# Minibinder variants against a TPM domain-containing protein

The target is a TPM domain-containing protein from Bythopirellula goksoeyrii.

Target sequence: MKSMNSMSKEASDRITEAVSAAEYRTSAEIKVIVLSYCWTDIREKAESLFYKYELHETQDRNAVMILLVLVNHEFLVYGDKGIHEKVEEDFWSTVCSAMREKFQAGNLVDGLCTGVERVGDQLATYFPRAEDDVNEVTDEVVHED

Starting binder: DLIKILKEKIAIREEKMKKNPFFYVPNKKKKKDKKKEKEDAEEKREQKINRVYAMLKFILEKLEENQ

Computed backbone of the complex, before any changes:
């Protein structure tokens, strides 16, 4: 049964490690947020969370949020305008399709890690890491009920 | 027993969700393609049903906490 209300600590640690590895290569921020439920339009929720976690406040407008809603079985990859302007039009759907394959196999952690790694590759290409600026946003996965 | 009925309804929906366990929502809406809009309408309907399902699971959890 993969429709749990929350993720284990081991799963969260794996995702945090993937985020840290990706952010090591880029000046951009990647945030993974896992919710149990969402009663409203997930896109509206994602915009609210983007503001709440100050992801819109990067200098290059290049933060990316990955939002998973466990019980709703919904997810969204939300990129700020700076990264949207640089990636190819089908990049987001390609990332989401790869994540969805893992989710369909029951591998939630692998799906989130796949999304982080693919987004990280693009961020590293367009916003390579400056050696002195790696801690704008905490890498930890956010769990909200 | 209401809790038993809710569990049965939830199990039925969960079985259907195994075939399409997760829906992604595009980051940005494109206003252009009518064919893609019609294909997306069924996914939007399924997403709304999953939202109702999530509400029912939340209610069930609260009912079981009171027992």
């Amino acid at each position: 049964m993969k429709s749990m209300n929350s993720m284990s600590k081991e799963a969260s640690d794996r995702i945090t490690e993937a985020v840290s590895a990706a952010e090591y290569r880029t000046s951009a921020e990647i945030k993974v947020i896992v919710l149990s439920y969402c009663w409203t339009d997930i896109r509206e929720k994602a915009e609210s969370l983007f503001y709440k976690y100050e992801l819109h406040e990067t200098q290059d407008r290049n933060a990316v949020m990955i939002l998973l809603v466990l019980v709703n079985h919904e997810f969204l990859v939300y990129g700020d305008k700076g990264i949207h302007e640089k990636v190819e039009e089908d990049f987001w759907s390609t990332v989401c399709s790869a994540m969805r394959e893992k989710f369909q196999a029951g591998n939630l952690v692998d799906g989130l890690c796949t999304g982080v790694e693919r987004v990280g590759d693009q961020l590293a290409t367009y916003f390579p890491r400056a050696e002195d600026d790696v801690n704008e946003v905490t890498d930890e996965v956010v769990h909200e009920d | 027993d209401l809790i038993k009925i809710l569990k049965e309804k939830i199990a039925i929906r969960e079985e259907k969700m195994k075939k399409n366990p997760f829906f992604y929502v595009p980051n940005k809406k494109k206003k252009k393609d009518k064919k893609k809009e019609k294909e997306d309408a069924e996914e939007k309907r399924e997403q709304k049903i999953n939202r109702v399902y999530a509400m029912l699971k939340f209610i069930l959890e609260k009912l079981e906490e009171n027992q």

All structures and binding outcomes here were computed, not measured.

## 1. V52D

V52, in the binder's second helix, had no steady target contact. With aspartate there, predicted affinity increased, and this mutant replaced the starting design as the reference, the best design so far. D52 made no steady contact either. Binder N50 gained a hydrogen bond to the backbone of target H73 while the binder's loop lost contacts, so the benefit was presumably indirect.

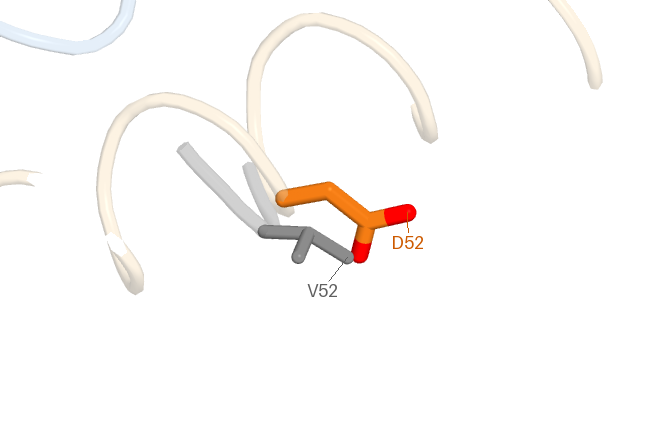
V52D, with no target residue near enough to draw; close-ups show old side chains gray, new ones orange and target residues blue. Throughout, dashed lines are the polar contacts of just the one model drawn; the discussion ignores those that don't recur across predictions.

## 2. E43F, Y53D, E61K

In the second helix, E43 formed a salt bridge with target R43, Y53 packed against target V71, and E61 hydrogen-bonded to target Y37. The mutant was a poorer predicted binder and was dropped. It had no reliable pose, and any of these substitutions could have been responsible.

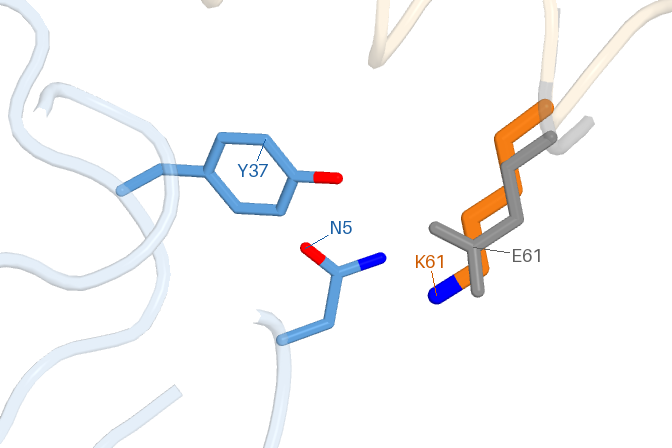
E61K with target N5 and Y37.

## 3. Q47F, F58V

Binder Q47 grazed target T40, D41, I42 and E74, while F58 lay against target Y37 and W39. The modelled interface deteriorated sharply, and the reference stayed. No dependable pose emerged. Valine may have been too small for the aromatic patch, though F47 could also have interfered.

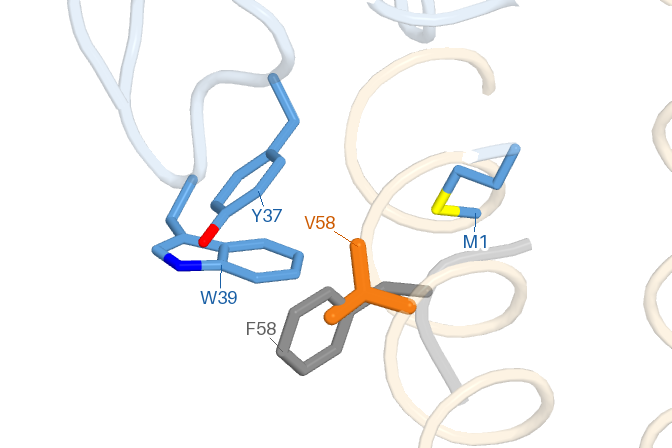
F58V with target M1, Y37 and W39.

## 4. K28A, K29L, Q47M, R51K

The binder's loop residues K28 and K29 brushed target H84, Q47 lightly touched the region around target D41, and R51 packed against target W39 and T40. Predicted affinity was essentially unchanged, so nothing was kept. K51 bonded to the backbones of target C38 and T40 and paired with E74, perhaps replacing the arginine's packing. M47 made only light contact, and A28 and L29 no steady contact.

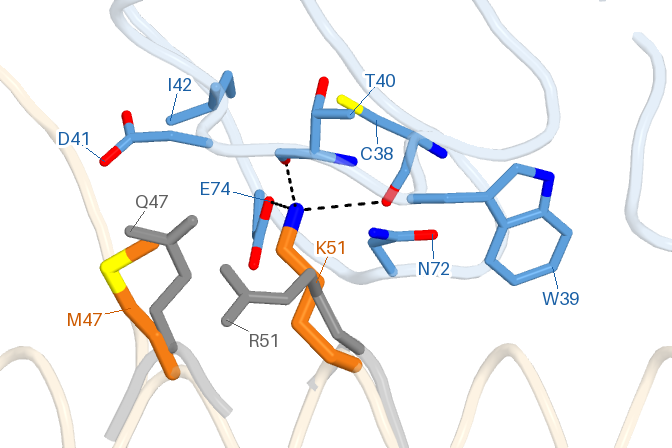
R51K and Q47M with target C38 to I42, N72 and E74.

## 5. Q47E

Binder Q47 sat at the edge of target T40, D41, I42 and E74. Glutamate made a poorer predicted binder and was not retained. E47 formed a salt bridge with target R43 but also came close to D41, and repulsion between the acids probably outweighed the new pairing.

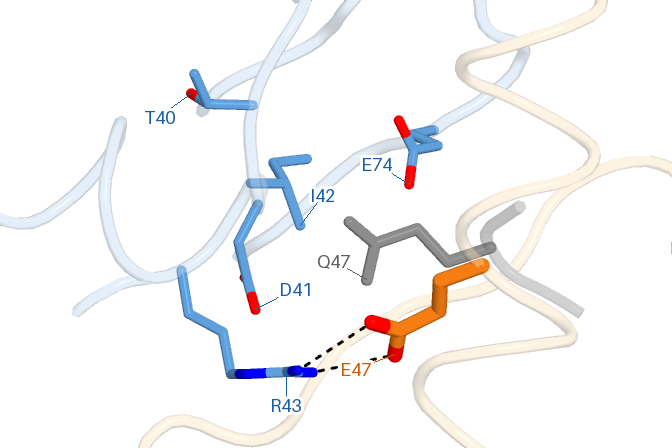
Q47E with target T40 to R43 and E74.

## 6. E43Y, F58V

Binder E43 paired with target R43, and F58 covered target Y37 and W39. Predicted affinity decreased, leaving the reference in place. Y43 only grazed the arginine, which binder D40 took up instead. V58 kept W39 but lost Y37, as did binder E61. Both mutants carrying F58V had fared worse, suggesting that this patch preferred a large ring, although neither isolated the change.

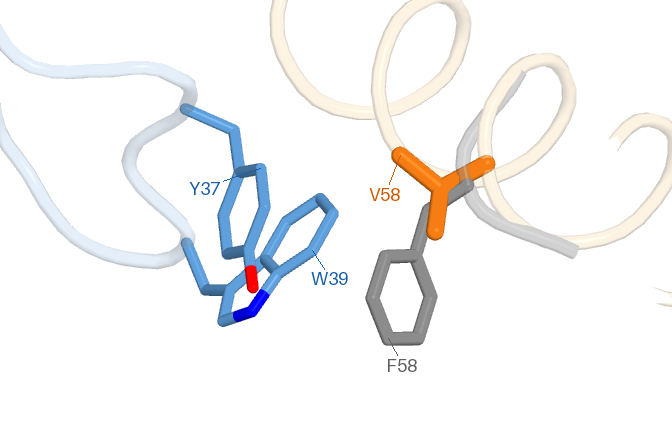
F58V with target Y37 and W39.

## 7. N50D, Y53E, M55L

Binder N50 hydrogen-bonded to the backbones of target N72 and H73 and rested against E74. Y53 touched target V71, and M55 touched target W39. This was a much poorer predicted binder and was discarded. Its pose was too uncertain to read, but aspartate lacks asparagine's side-chain hydrogen-bond donor and would put a negative charge beside target E74.

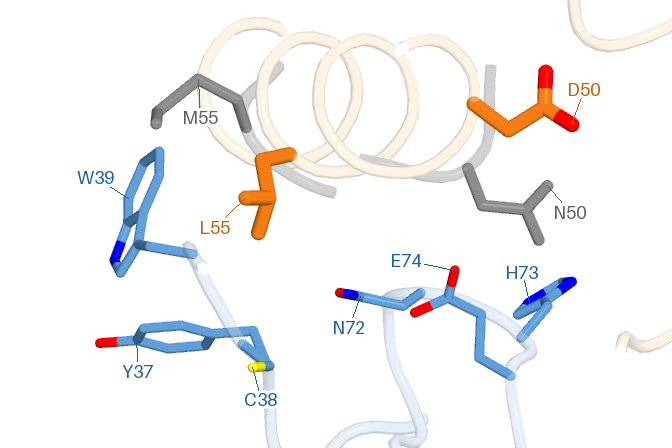
M55L and N50D with target Y37 to W39, N72, H73 and E74.

## 8. F23T, F58Y

F23, in the binder's loop, packed against target F75 and R100, and F58 against target Y37 and W39. The modelled interface improved, making this the reference. T23 formed backbone hydrogen bonds with target H73 and F75, as F23 had in the starting design, and Y58 kept both aromatic partners. Binder F22 regained target F75, while N50 lost its backbone bonds. Threonine favors extended conformations and may have steadied the pairing with the target strand, but Y58 could share the credit.

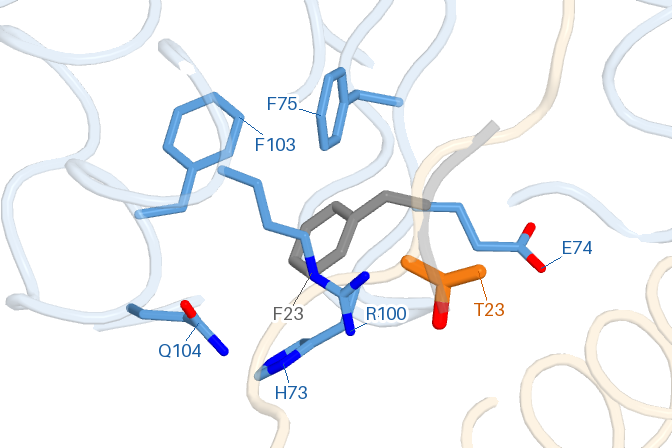
F23T with target H73 to F75, R100, F103 and Q104.

## 9. E43D, K44E, E46N, R51G

Binder E43 and K44 formed salt bridges with target R43 and D41, respectively. E46 skimmed target E74, and R51 packed against target W39 and T40, also bonding to the T40 backbone. Predicted affinity fell steeply, and the mutant was set aside. No credible pose was found. Glycine, which removes side-chain contacts and destabilizes helices, was one plausible cause.

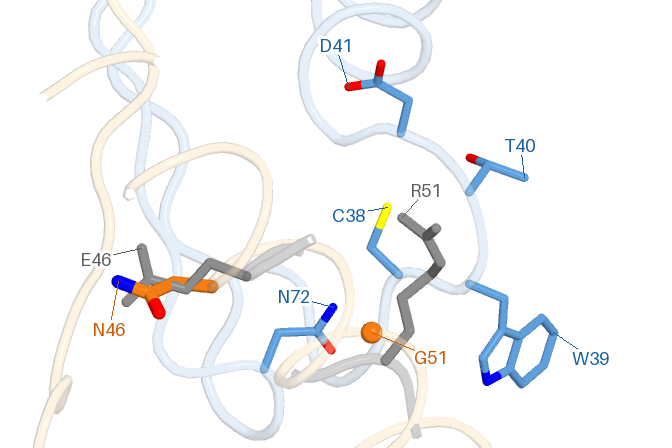
R51G and E46N with target C38 to D41 and N72.

## 10. F22W, K44E

The binder's F22 nestled among target L68, H73, E74, F75, F103 and L108, while K44 paired with target D41. The modelled interface deteriorated greatly, and the reference stood. W22 occupied the same pocket, gaining target Q104 but losing E74 and F75. E44 had no steady partner, and binder N27, Q47 and N50 lost hydrogen bonds. These losses may have mattered, but the two changes could not be separated.

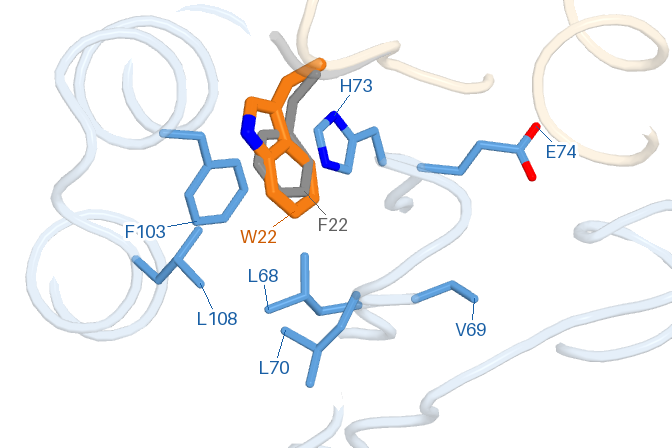
F22W with target L68 to L70, H73, E74, F103 and L108.

## 11. F22W, E43L, E46Q

Binder F22 sat in the pocket around target L68 and F103, E43 paired with target R43, and E46 grazed target E74. The result was a better predicted binder and the new reference. This time W22 kept all the phenylalanine's packing partners and added target L70 and Q104. L43 made little contact and Q46 no steady contact, while binder N50 recovered its backbone bonds. Fuller pocket packing may have helped, but the contrast with mutant 10 suggested that the accompanying changes mattered.

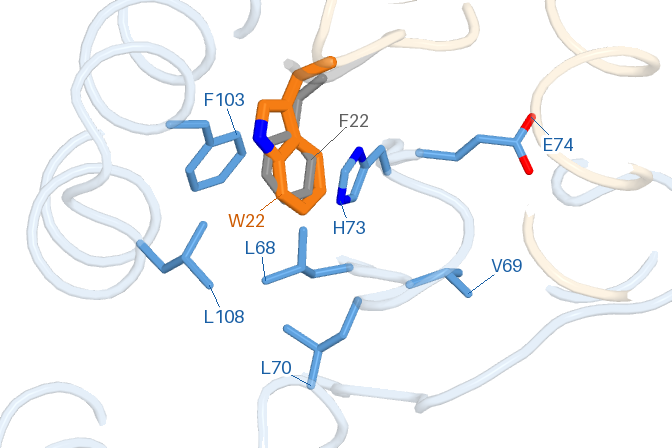
F22W with target L68 to L70, H73, E74, F103 and L108.

## 12. N27A

N27, in the binder's loop, hydrogen-bonded to target H84 and the V77 backbone and leaned on Y78. Predicted affinity increased, and alanine was carried forward. A27 kept only the Y78 contact, while binder W22 gained a backbone hydrogen bond with target Q104. The asparagine's bonds were evidently dispensable, and a smaller residue may have let the loop settle better.

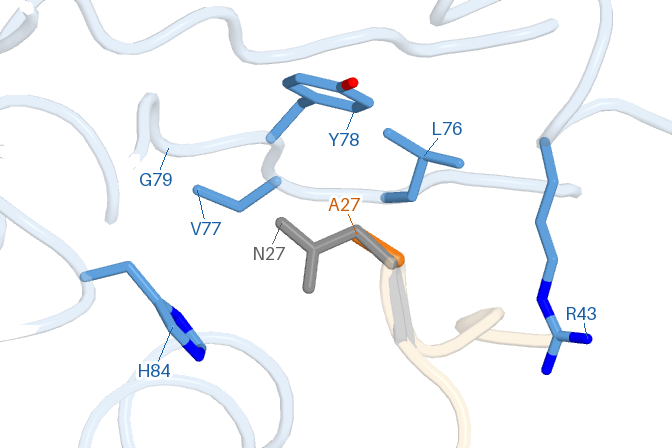
N27A with target R43, L76 to G79 and H84.

## 13. K19A

Binder K19, in the loop, had no steady target partner. The mutant was about as good a predicted binder as the reference and was not adopted. A19 had no partner either, consistent with a position outside the interface.

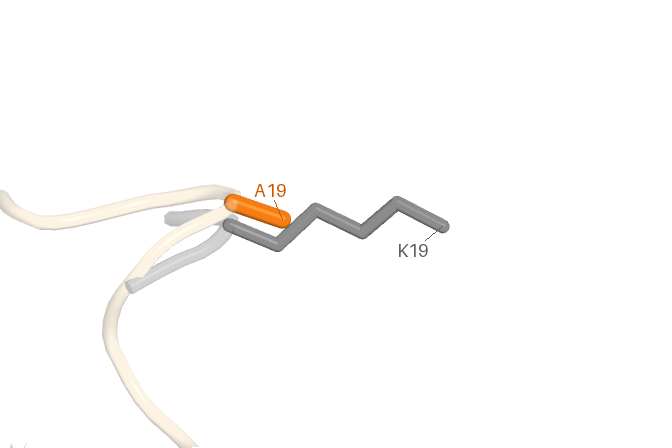
K19A, with no target residue near enough to draw.

## 14. D40E, K44E, Q47M, I59M

In the second helix, D40 and I59 lacked steady target contacts, K44 brushed target R43, and Q47 hydrogen-bonded to target D41. The modelled interface improved, and all four changes entered the reference. E40 and E44 both formed salt bridges with target R43, M47 packed against D41 and R43, and M59 stayed out of contact.

Surrounding the arginine with acids probably helped, though no change was isolated. K44E had appeared in poorer mutants 9 and 10, but there it removed a salt bridge to target D41 that this reference had already lost.

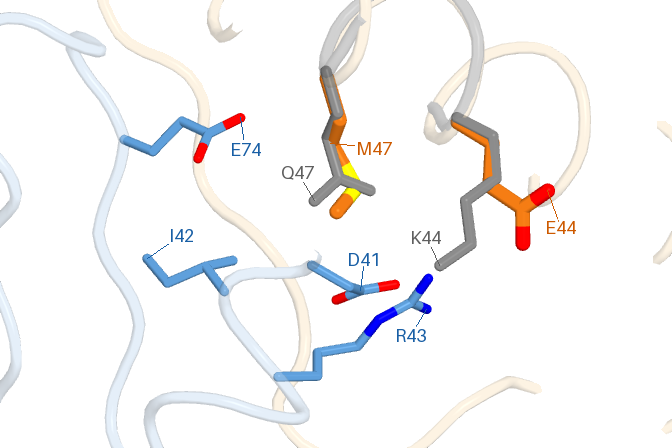
Q47M and K44E with target D41 to R43 and E74.

## 15. N20D

N20, in the binder's loop, hydrogen-bonded to target R100. Predicted affinity held level, and asparagine was kept. D20 turned the contact into a salt bridge, while binder M17 and Y53 lost target M1. The charge may have added little over an existing hydrogen bond.

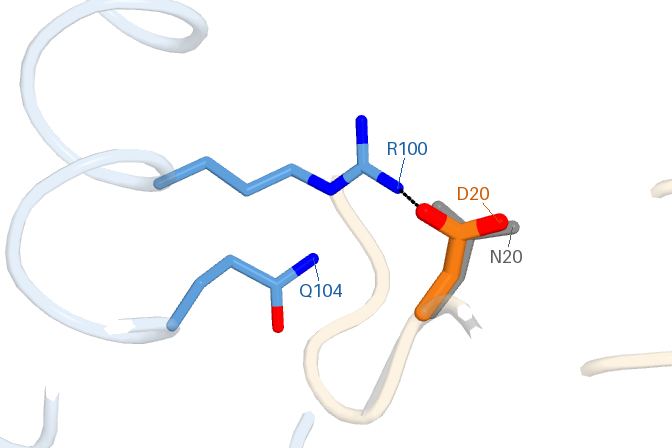
N20D with target R100 and Q104.

## 16. N20L, E44M, R51L, Y53W

Binder N20 bonded to target R100 and E44 paired with target R43. R51 lay against target W39 and T40, and Y53 against target M1. The mutant was a far poorer predicted binder and went no further. Without a trustworthy pose the cause was unclear, though the hydrophobic replacements at 20 and 44 could not have kept their polar bonds to the arginines.

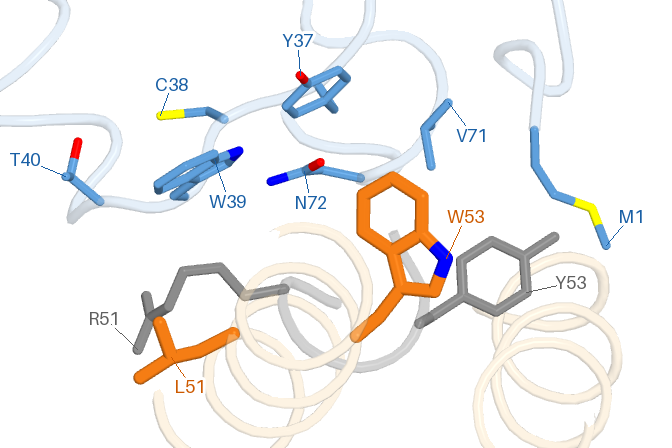
R51L and Y53W with target M1, Y37 to T40, V71 and N72.

## 17. W22K, Y24H, K28N

Binder W22 filled the pocket around target L68, L70, F103 and L108. Y24 rested on target F75, S93 and C96, and K28 had no steady contact. Predicted affinity decreased drastically, so the reference remained. The loop slipped along the target strand: K22 took over T23's backbone bonds to target H73 and F75, and H24 moved to target R43. N28 had no steady partner. Losing the aromatic anchor probably allowed the shift.

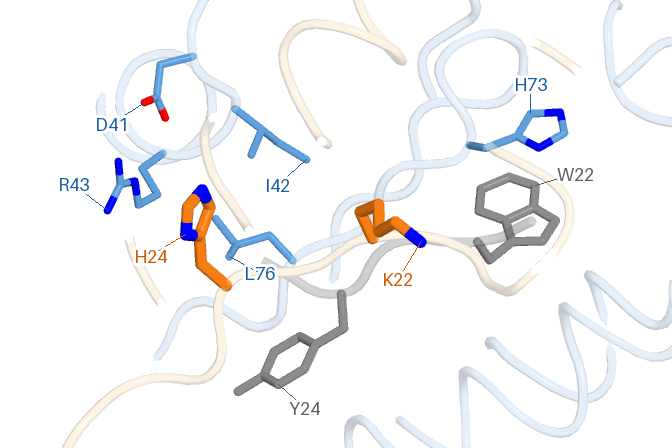
W22K and Y24H, with the old binder laid onto the new pose, beside target D41 to R43, H73 and L76.

## 18. R13I, Y24P, D33T

R13 in the binder's first helix and D33 in its loop had no steady contacts, while Y24 packed against target F75, S93 and C96. The modelled interface was comparable, and the reference was retained. I13 and T33 stayed out of contact. P24 kept F75 and C96 and exchanged S93 for R100, suggesting that a compact nonpolar ring could serve here.

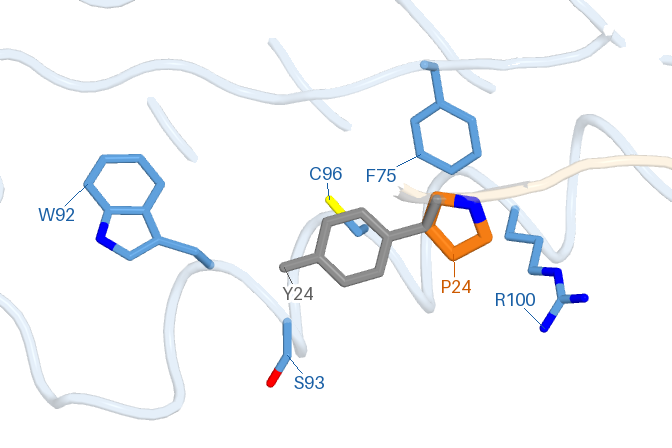
Y24P with target F75, W92, S93, C96 and R100.

## The best design and what the target favors

Mutant 14 was the best overall and a far better predicted binder than the starting design. It carried F22W, F23T, N27A, D40E, E43L, K44E, E46Q, Q47M, V52D, F58Y and I59M.

Final binder: DLIKILKEKIAIREEKMKKNPWTYVPAKKKKKDKKKEKEEAELERQMKINRDYAMLKYMLEKLEENQ

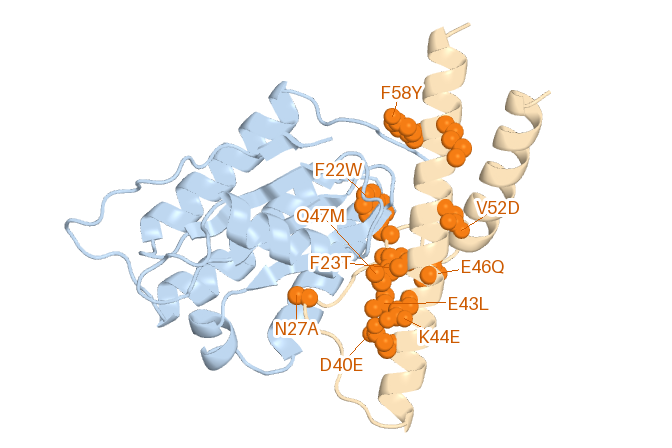
The final complex, with the target pale blue, the binder pale orange and side chains that differ from the start as orange spheres.

The predictions favored a binder loop paired with the target strand at H73 and F75 through the backbones of T23 and V25. Beside it, position 22 suited a large aromatic in the pocket formed by target L68, L70, F103 and L108. Position 24 accepted tyrosine or proline, 27 favored alanine over asparagine, and 20 accepted asparagine or aspartate against target R100.

Along the second helix, the favored arrangement placed glutamates at 40 and 44 around target R43, an uncharged residue at 47, and asparagine at 50 against the backbone of target N72 and H73. A long basic side chain at 51, methionine at 55 and an aromatic at 58 covered the target's Y37 to T40 loop, with E61 bonding at its edge. Most of these preferences came from combined changes.

The clearest thing to avoid was an acid at binder 47, beside target D41. With less certainty, the predictions also disfavored lysine at 22, an acid at 50, glycine or leucine at 51, and valine at 58.